# Reading the interface between a minibinder and an HMA domain

The starting design is a helical minibinder of 91 residues, and the model cannot say with confidence where it sits on its target, an HMA domain-containing protein from Colwelliaceae. All structures and binding effects here are computed, so treat them as plausible guesses rather than measurements.

Target sequence, possibly one domain of the protein: MKVTRTKEITMNRSTASIANKNIQELTIEGACCASCVNKIETALKDINGVNSAEMNFALRSVVVNGDVGSAVLINAIERIGYRARTAARS

Starting binder: PPYPLSEEQRRKLERLMRILDEIFREYASEEALREARMGLIGLFTGTPPEEFEKHKRIIIRTTRQMMEAAGIPEEILDRAERRMRRILLGQ

The two are predicted to dock like this:
Amino acid sequence: MKVTRTKEITMNRSTASIANKNIQELTIEGACCASCVNKIETALKDINGVNSAEMNFALRSVVVNGDVGSAVLINAIERIGYRARTAARS
Amino acid sequence: PPYPLSEEQRRKLERLMRILDEIFREYASEEALREARMGLIGLFTGTPPEEFEKHKRIIIRTTRQMMEAAGIPEEILDRAERRMRRILLGQ
């Protein structure tokens, strides 16, 4: 019987995603400008548990490092007037 | 709403546009250049003039990111960033 190996396979696959070291990517929907970038990054950096947040304006994406759920991140962006969603599965 | 540019901002935007023109024509498409130019205009006109000094670093970082997304090599990005910092920050 391969009971022990089943547990090993499941545990190993849980870390196979691109999400590494609590890094998340969100897509910013709608128009934004230079002040949008600063506002979004500031709002995210103010969240407890966020270590860094950097927006790529050309790609309309923001990369967040921190032990924080994506729903919390999206909510913070929406509170300042922008729309966000998690980036599509790669 | 887009803000009008001061004479100083116009000069800086024009100098940054020349950097984009030079680099994108060598390393990217005309379509990519057009998009980057519109992005750079938006970075300048989307910031109230009294807040411009606070946003210069964002303009530099975001412009570098537009170039990186267009496939421009890292050594070209590094040189472009130094030029942009000289223009915007006086470094």
């Amino acid at each position: 019987m391969k009971v022990t190996r089943t547990k090993e396979i499941t545990m190993n696959r849980s870390t196979a995603s691109i999400a590494n070291k609590n890094i998340q990517e969100l897509t910013i929907e709608g128009a934004c400008c230079a002040s949008c970038v600063n506002k979004i990054e500031t709002a995210l950096k103010d969240i407890n548990g966020v270590n860094s947040a950097e927006m790529n304006f050309a790609l309309r994406s923001v990369v967040v490092n921190g032990d924080v759920g994506s729903a919390v991140l999206i909510n913070a962006i929406e509170r300042i007037g922008y729309r966000a969603r998690t980036a599509a599965r790669s | 709403p887009p803000y009008p540019l001061s004479e100083e901002q116009r000069r800086k935007l024009e100098r940054l546009m020349r950097i984009l023109d030079e680099i994108f024509r060598e390393y990217a498409s005309e379509e990519a250049l057009r998009e980057a130019r519109m992005g750079l205009i938006g970075l300048f006109t989307g910031t109230p003039p009294e807040e411009f000094e606070k946003h210069k670093r964002i303009i530099i970082r975001t412009t570098r990111q537009m170039m990186e997304a267009a496939g421009i090599p890292e050594e070209i990005l590094d040189r472009a960033e130094r030029r942009m910092r000289r223009i915007l920050l006086g470094q």

Each design is built from and compared with the best so far, called the reference. Residues belong to the binder unless marked as the target's.

## Helix 2 and its neighbours

L43F in helix 2 comes with I58D and M66R in helix 3, at positions with no reliable starting contacts. The model suggests that the trio hinders recognition of the target. Placement remains uncertain, so contacts cannot explain the loss, and the starting design stays the reference.

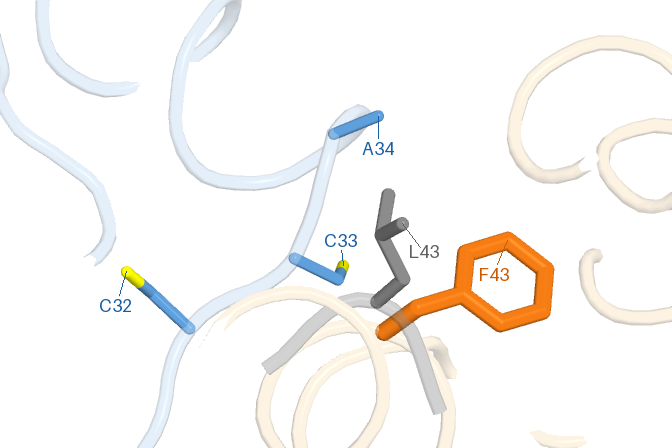
L43F near target C32, C33 and A34, with the old binder laid onto the new pose, the old side chain gray, the new one orange and target residues blue. Only one of the repeated predictions is pictured each time, with dashes for its possible hydrogen bonds; a bond that most other predictions lack is treated as absent in the text.

G42E puts an acidic side chain on helix 2, where the glycine has no assignable partner. Predicted affinity goes up, and this becomes the reference. The binder now takes a defined position, with E42 grazing target C33, A34, S35 and F57. Glutamate may help by reaching the target, by steadying the helix better than glycine does, or both.

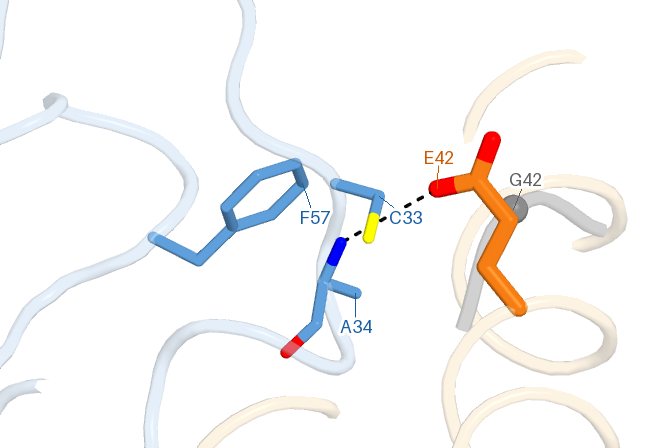
G42E with target C33, A34 and F57.

L43D, R61Q and M66L alter a leucine resting on target A34, an arginine forming salt bridges with target E41 and E54, and a methionine brushing target A58. Together they are predicted to make the binder far less potent, and they are discarded. The model can no longer place it reliably. A charge against alanine and the loss of the salt bridges are both plausible causes.

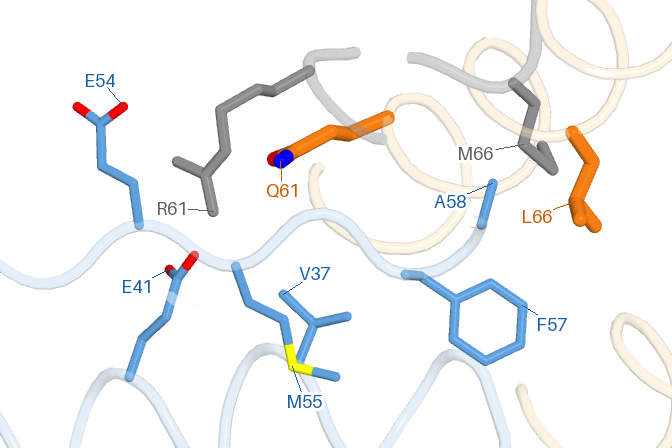
R61Q and M66L with target E41, E54, F57 and A58.

## The connecting loop and helix 3

A32E in helix 2 and T47V in the following loop replace residues with no lasting hold on the target. Modelled binding rises, and both join G42E in the reference. E32 still finds no steady partner, while V47 lies against target N38. Swapping threonine's hydroxyl for a methyl may help the loop settle there, though a contribution from A32E cannot be excluded.

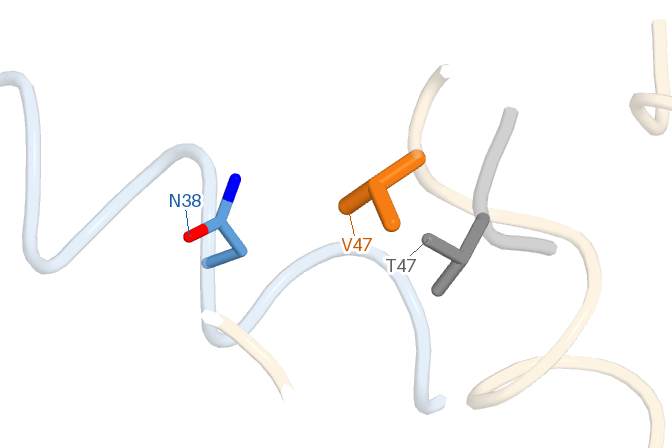
T47V beside target N38.

V47F and R61Q change that valine on target N38 and the arginine paired with target E41 and E54. Carrying both, the binder is expected to attach much less firmly, so the reference stands. No dependable arrangement emerges. Phenylalanine may be too large for the loop site, and neutral glutamine cannot replace a charge pair.

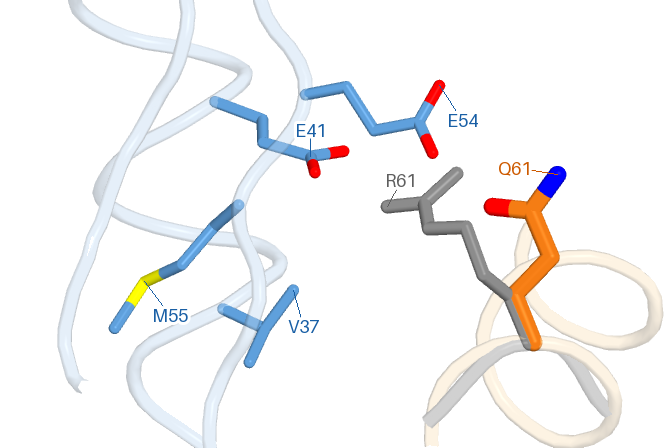
R61Q laid onto the earlier design's pose, with target V37, E41, E54 and M55.

I58S alone changes a helix 3 residue nestled against target V37 and N38. The predicted verdict is a greatly impaired binder, and I58 stays. The variant has no clear seat on the target. Serine is small and polar, so it probably fails to cover the surface that isoleucine buries, and it may also weaken the helix.

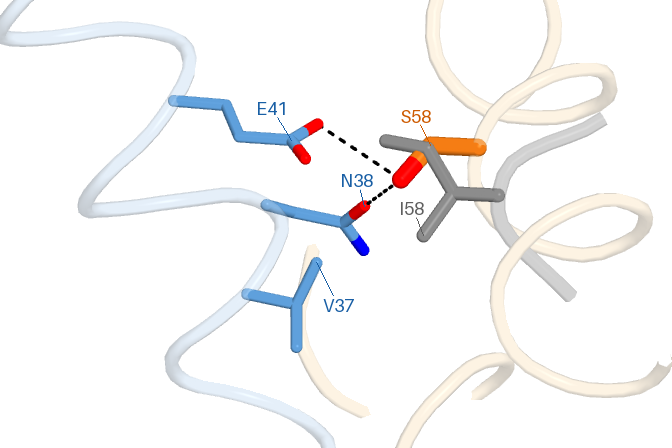
I58S with target V37, N38 and E41.

E42G, H55D and K56A come next. In the reference, E42 hydrogen-bonds to the backbone of target A34, H55 leans on target N38, and K56 has no regular partner. The model suggests that this set severely hinders recognition, and it is dropped. With the placement now uncertain, the likely suspects are the missing E42 side chain and a short, acidic aspartate in place of the histidine ring.

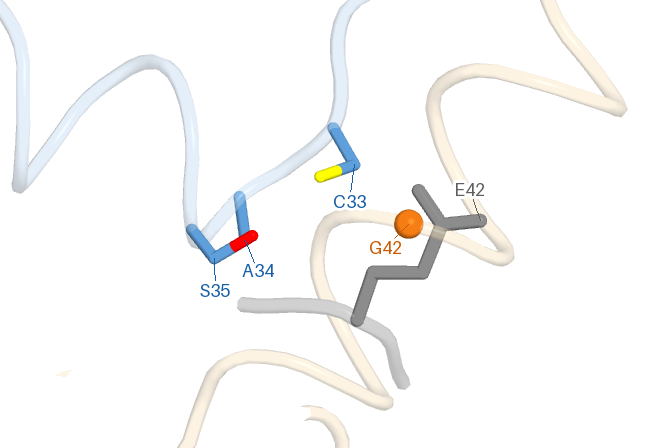
E42G with target C33, A34 and S35.

G46V, V47E and T62V affect a loop glycine skimming target S35, the valine on target N38, and a helix 3 threonine against target F57. Predicted affinity goes down sharply, leaving the reference unchanged. The new contacts cannot be trusted. Valine could strain a loop shaped around glycine, glutamate adds charge at a packing site, and T62V removes a hydroxyl, but these effects cannot be separated.

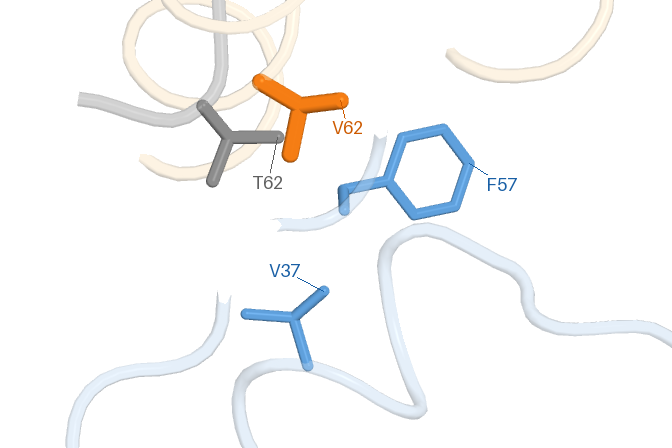
T62V with target V37 and F57.

Q65M replaces a helix 3 glutamine that lies along target N56 and hydrogen-bonds to the backbone of target F57. In the prediction, this renders the binder much less potent, so Q65 is kept. The complex loses its defined geometry. Methionine has similar reach but no amide, which suggests that this position needs hydrogen bonding as well as bulk.

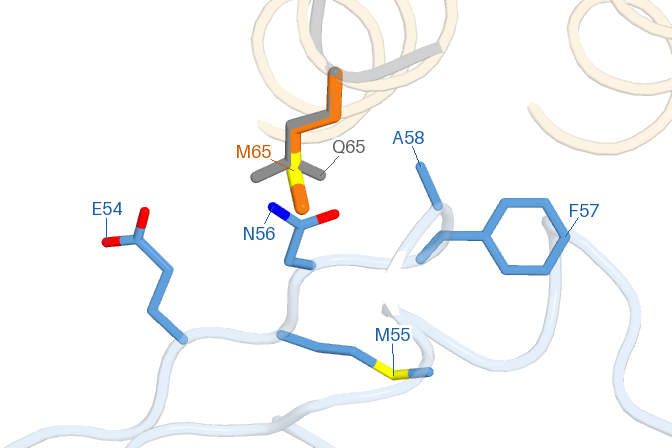
Q65M laid onto the earlier design's pose, with target M55, N56 and F57.

## Around target A34 and N38

E42G and G46N change the glutamate bonded to the backbone of target A34 and the glycine close to target S35. Computed binding drops, and neither is retained. The binder still has a defined position, with G42 just reaching target S35 and N46 grazing target S35 and K39. T62 and M66 now meet target A34, and A69 meets target A58, but V47 leaves target N38 and I58 leaves target V37. The new packing apparently does not repay what is lost.

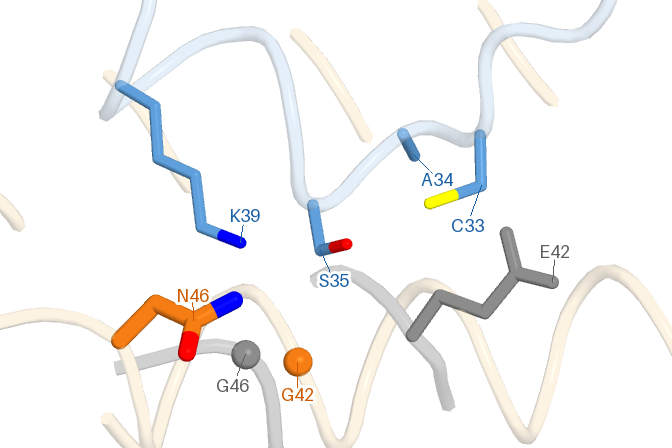
E42G and G46N with target C33, A34, S35 and K39.

E42Q, L43I and T62I alter the hydrogen bond to target A34, the leucine against that same alanine, and the threonine against target F57. With these, the binder is expected to attach far less firmly, and the reference holds. The model finds no convincing fit. The substitutions look mild, but they remove a charge, move a branch closer to the helix backbone, and add bulk beside an aromatic ring. Any of these could matter.

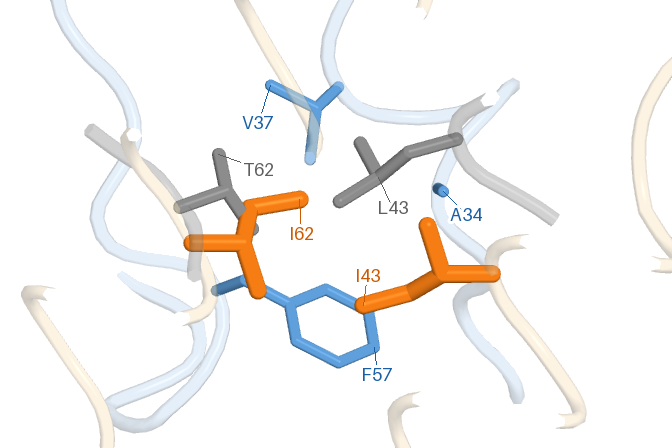
T62I and L43I with target A34, V37 and F57.

E42L, H55G and A80V replace the glutamate bonded to target A34, the histidine on target N38, and a helix 4 alanine without a steady target contact. The computed verdict is a severely impaired binder, which is set aside. Its position is unresolved. Leucine's side chain cannot hydrogen-bond, and glycine both removes the ring and tends to loosen helices, so the damage may have several sources.

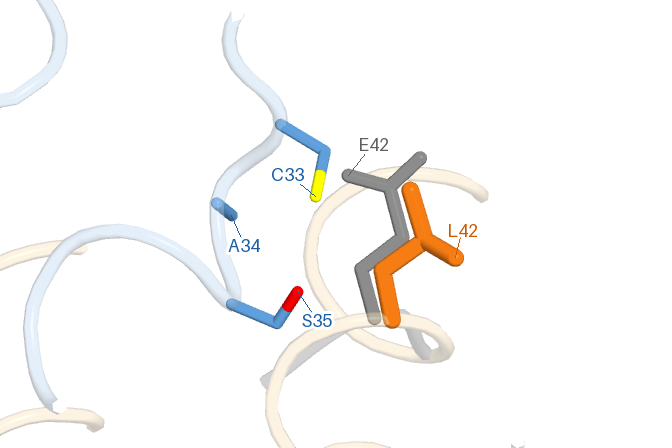
E42L laid onto the earlier design's pose, with target C33, A34 and S35.

V47K and H55F change residues lying against target N38, while R61T changes the partner of target E41 and E54. The model suggests that recognition suffers greatly, so none is carried forward. It offers no reliable binding geometry. Every design lacking R61 has fared badly, which fits a need for positive charge there, although other substitutions always come along.

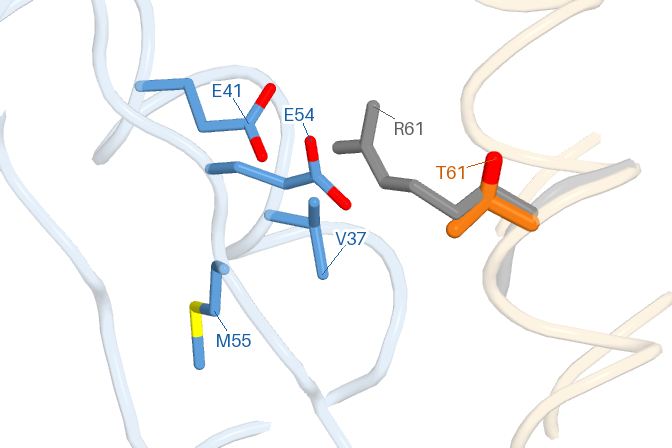
R61T laid onto the earlier design's pose, with target V37, E41, E54 and M55.

L43I and T62I return, this time with H55Q, at positions touching target A34, F57 and N38 respectively. Predicted affinity goes down, and the reference is unchanged. The placement is again doubtful. The loss is smaller than when E42Q accompanies the same isoleucines, hinting that glutamine is easier to tolerate at 55 than at 42. The isoleucines may carry a cost in both designs.

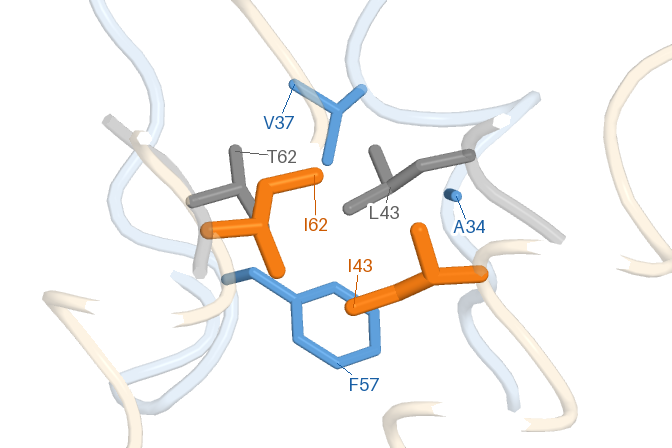
T62I and L43I beside target A34, V37 and F57.

## The outer helices and the face toward target F57

R79E reverses a charge on helix 4, where the arginine has no persistent target contact. The binder is predicted to be about equally potent, and the reference keeps R79. E79 does not engage the target either, which probably explains why so drastic a chemical change matters so little.

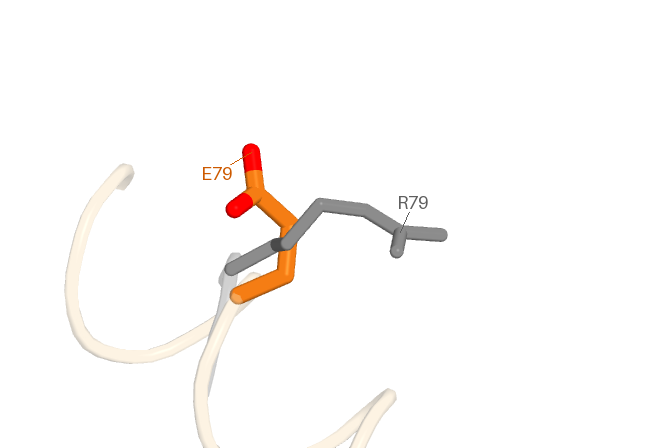
R79E, with no target residue close enough to be drawn.

K12A, G39Q and T62A change a helix 1 lysine with no steady partner, a helix 2 glycine brushing target A34, and the threonine against target F57. Modelled binding rises substantially, and all three enter the reference. A12 stays out of contact, Q39 hydrogen-bonds to the backbone of target A58, and A62 still meets target F57.

The binder also shifts. E42 trades its backbone hydrogen bond from target A34 to target C32, settles against target F57 and gains a salt bridge with target R60. V47 leaves target N38, and R61 loses its salt bridge with target E54. Perhaps the smaller residue at 62 makes room while Q39 adds an anchor. That would fit the poor results of designs with valine or isoleucine at 62, but no substitution here is tested alone.

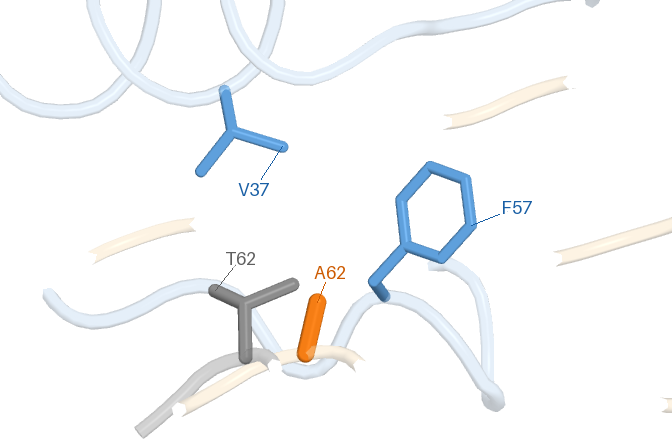
T62A with target V37 and F57.

E42A, L43Y and E51D act on this shifted interface. E42 engages target C32, F57 and R60, while E51 in helix 3 only skims target S35. L43 sits against target A34 and F57, with its backbone hydrogen-bonded to that of target A34. Carrying these substitutions, the binder is expected to attach much less firmly, and they are rejected. It no longer docks in a defined way. Alanine cannot make glutamate's polar contacts and tyrosine may crowd the leucine's site, both likelier causes than shortening E51.

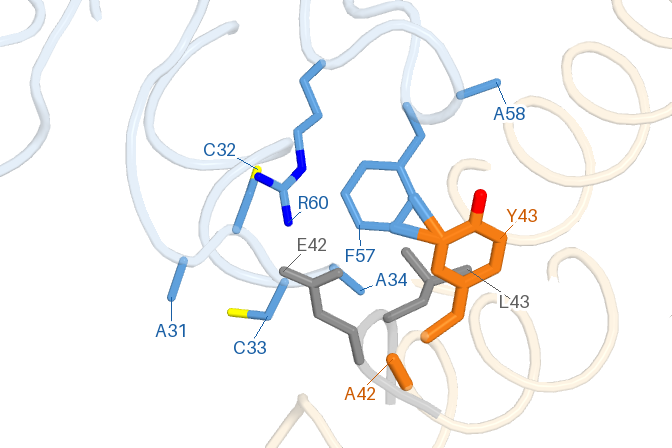
L43Y and E42A with target C32, A34, F57 and R60.

## The interface as a whole

The best design carries K12A, A32E, G39Q, E42 from the G42E substitution, T47V and T62A. It is predicted to bind far better than the start, with a confidently modelled interface.

Final binder: PPYPLSEEQRRALERLMRILDEIFREYASEEELREARMQLIELFTGVPPEEFEKHKRIIIRATRQMMEAAGIPEEILDRAERRMRRILLGQ

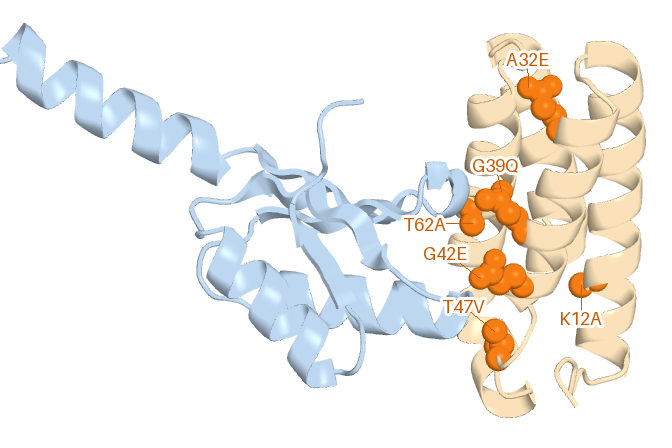
The whole final complex, with the target pale blue, the binder pale orange and the side chains that differ from the start as orange spheres.

The predictions favor a closely fitted, mostly nonpolar centre around target A34 and F57. L43 touches both, V47 and I59 cover target A34, and A62 and M66 meet target F57. Alongside, I58 supplies hydrophobic bulk against target V37 and N38, and H55 lays its ring by target A34, S35 and N38. The favored combination has leucine at 43, a compact nonpolar residue at 47 and a small one at 62.

Around that centre, they favor polar side chains that reach the target's backbone or complement its charges. Q39 bonds to the backbone of target A58, and Q65 to that of target M55 and F57. Acidic E42 engages target C32 and R60, while basic R61 pairs with target E41. The evidence is cleanest for E42, I58 and Q65, each supported by a single substitution.

The predictions argue against serine at 58 and methionine at 65. Less directly, because the substitutions come in groups, they also argue against removing the charges at 42 and 61, replacing G46 or H55, putting charged or aromatic residues at 43 or 47, and placing branched hydrophobic side chains at 62.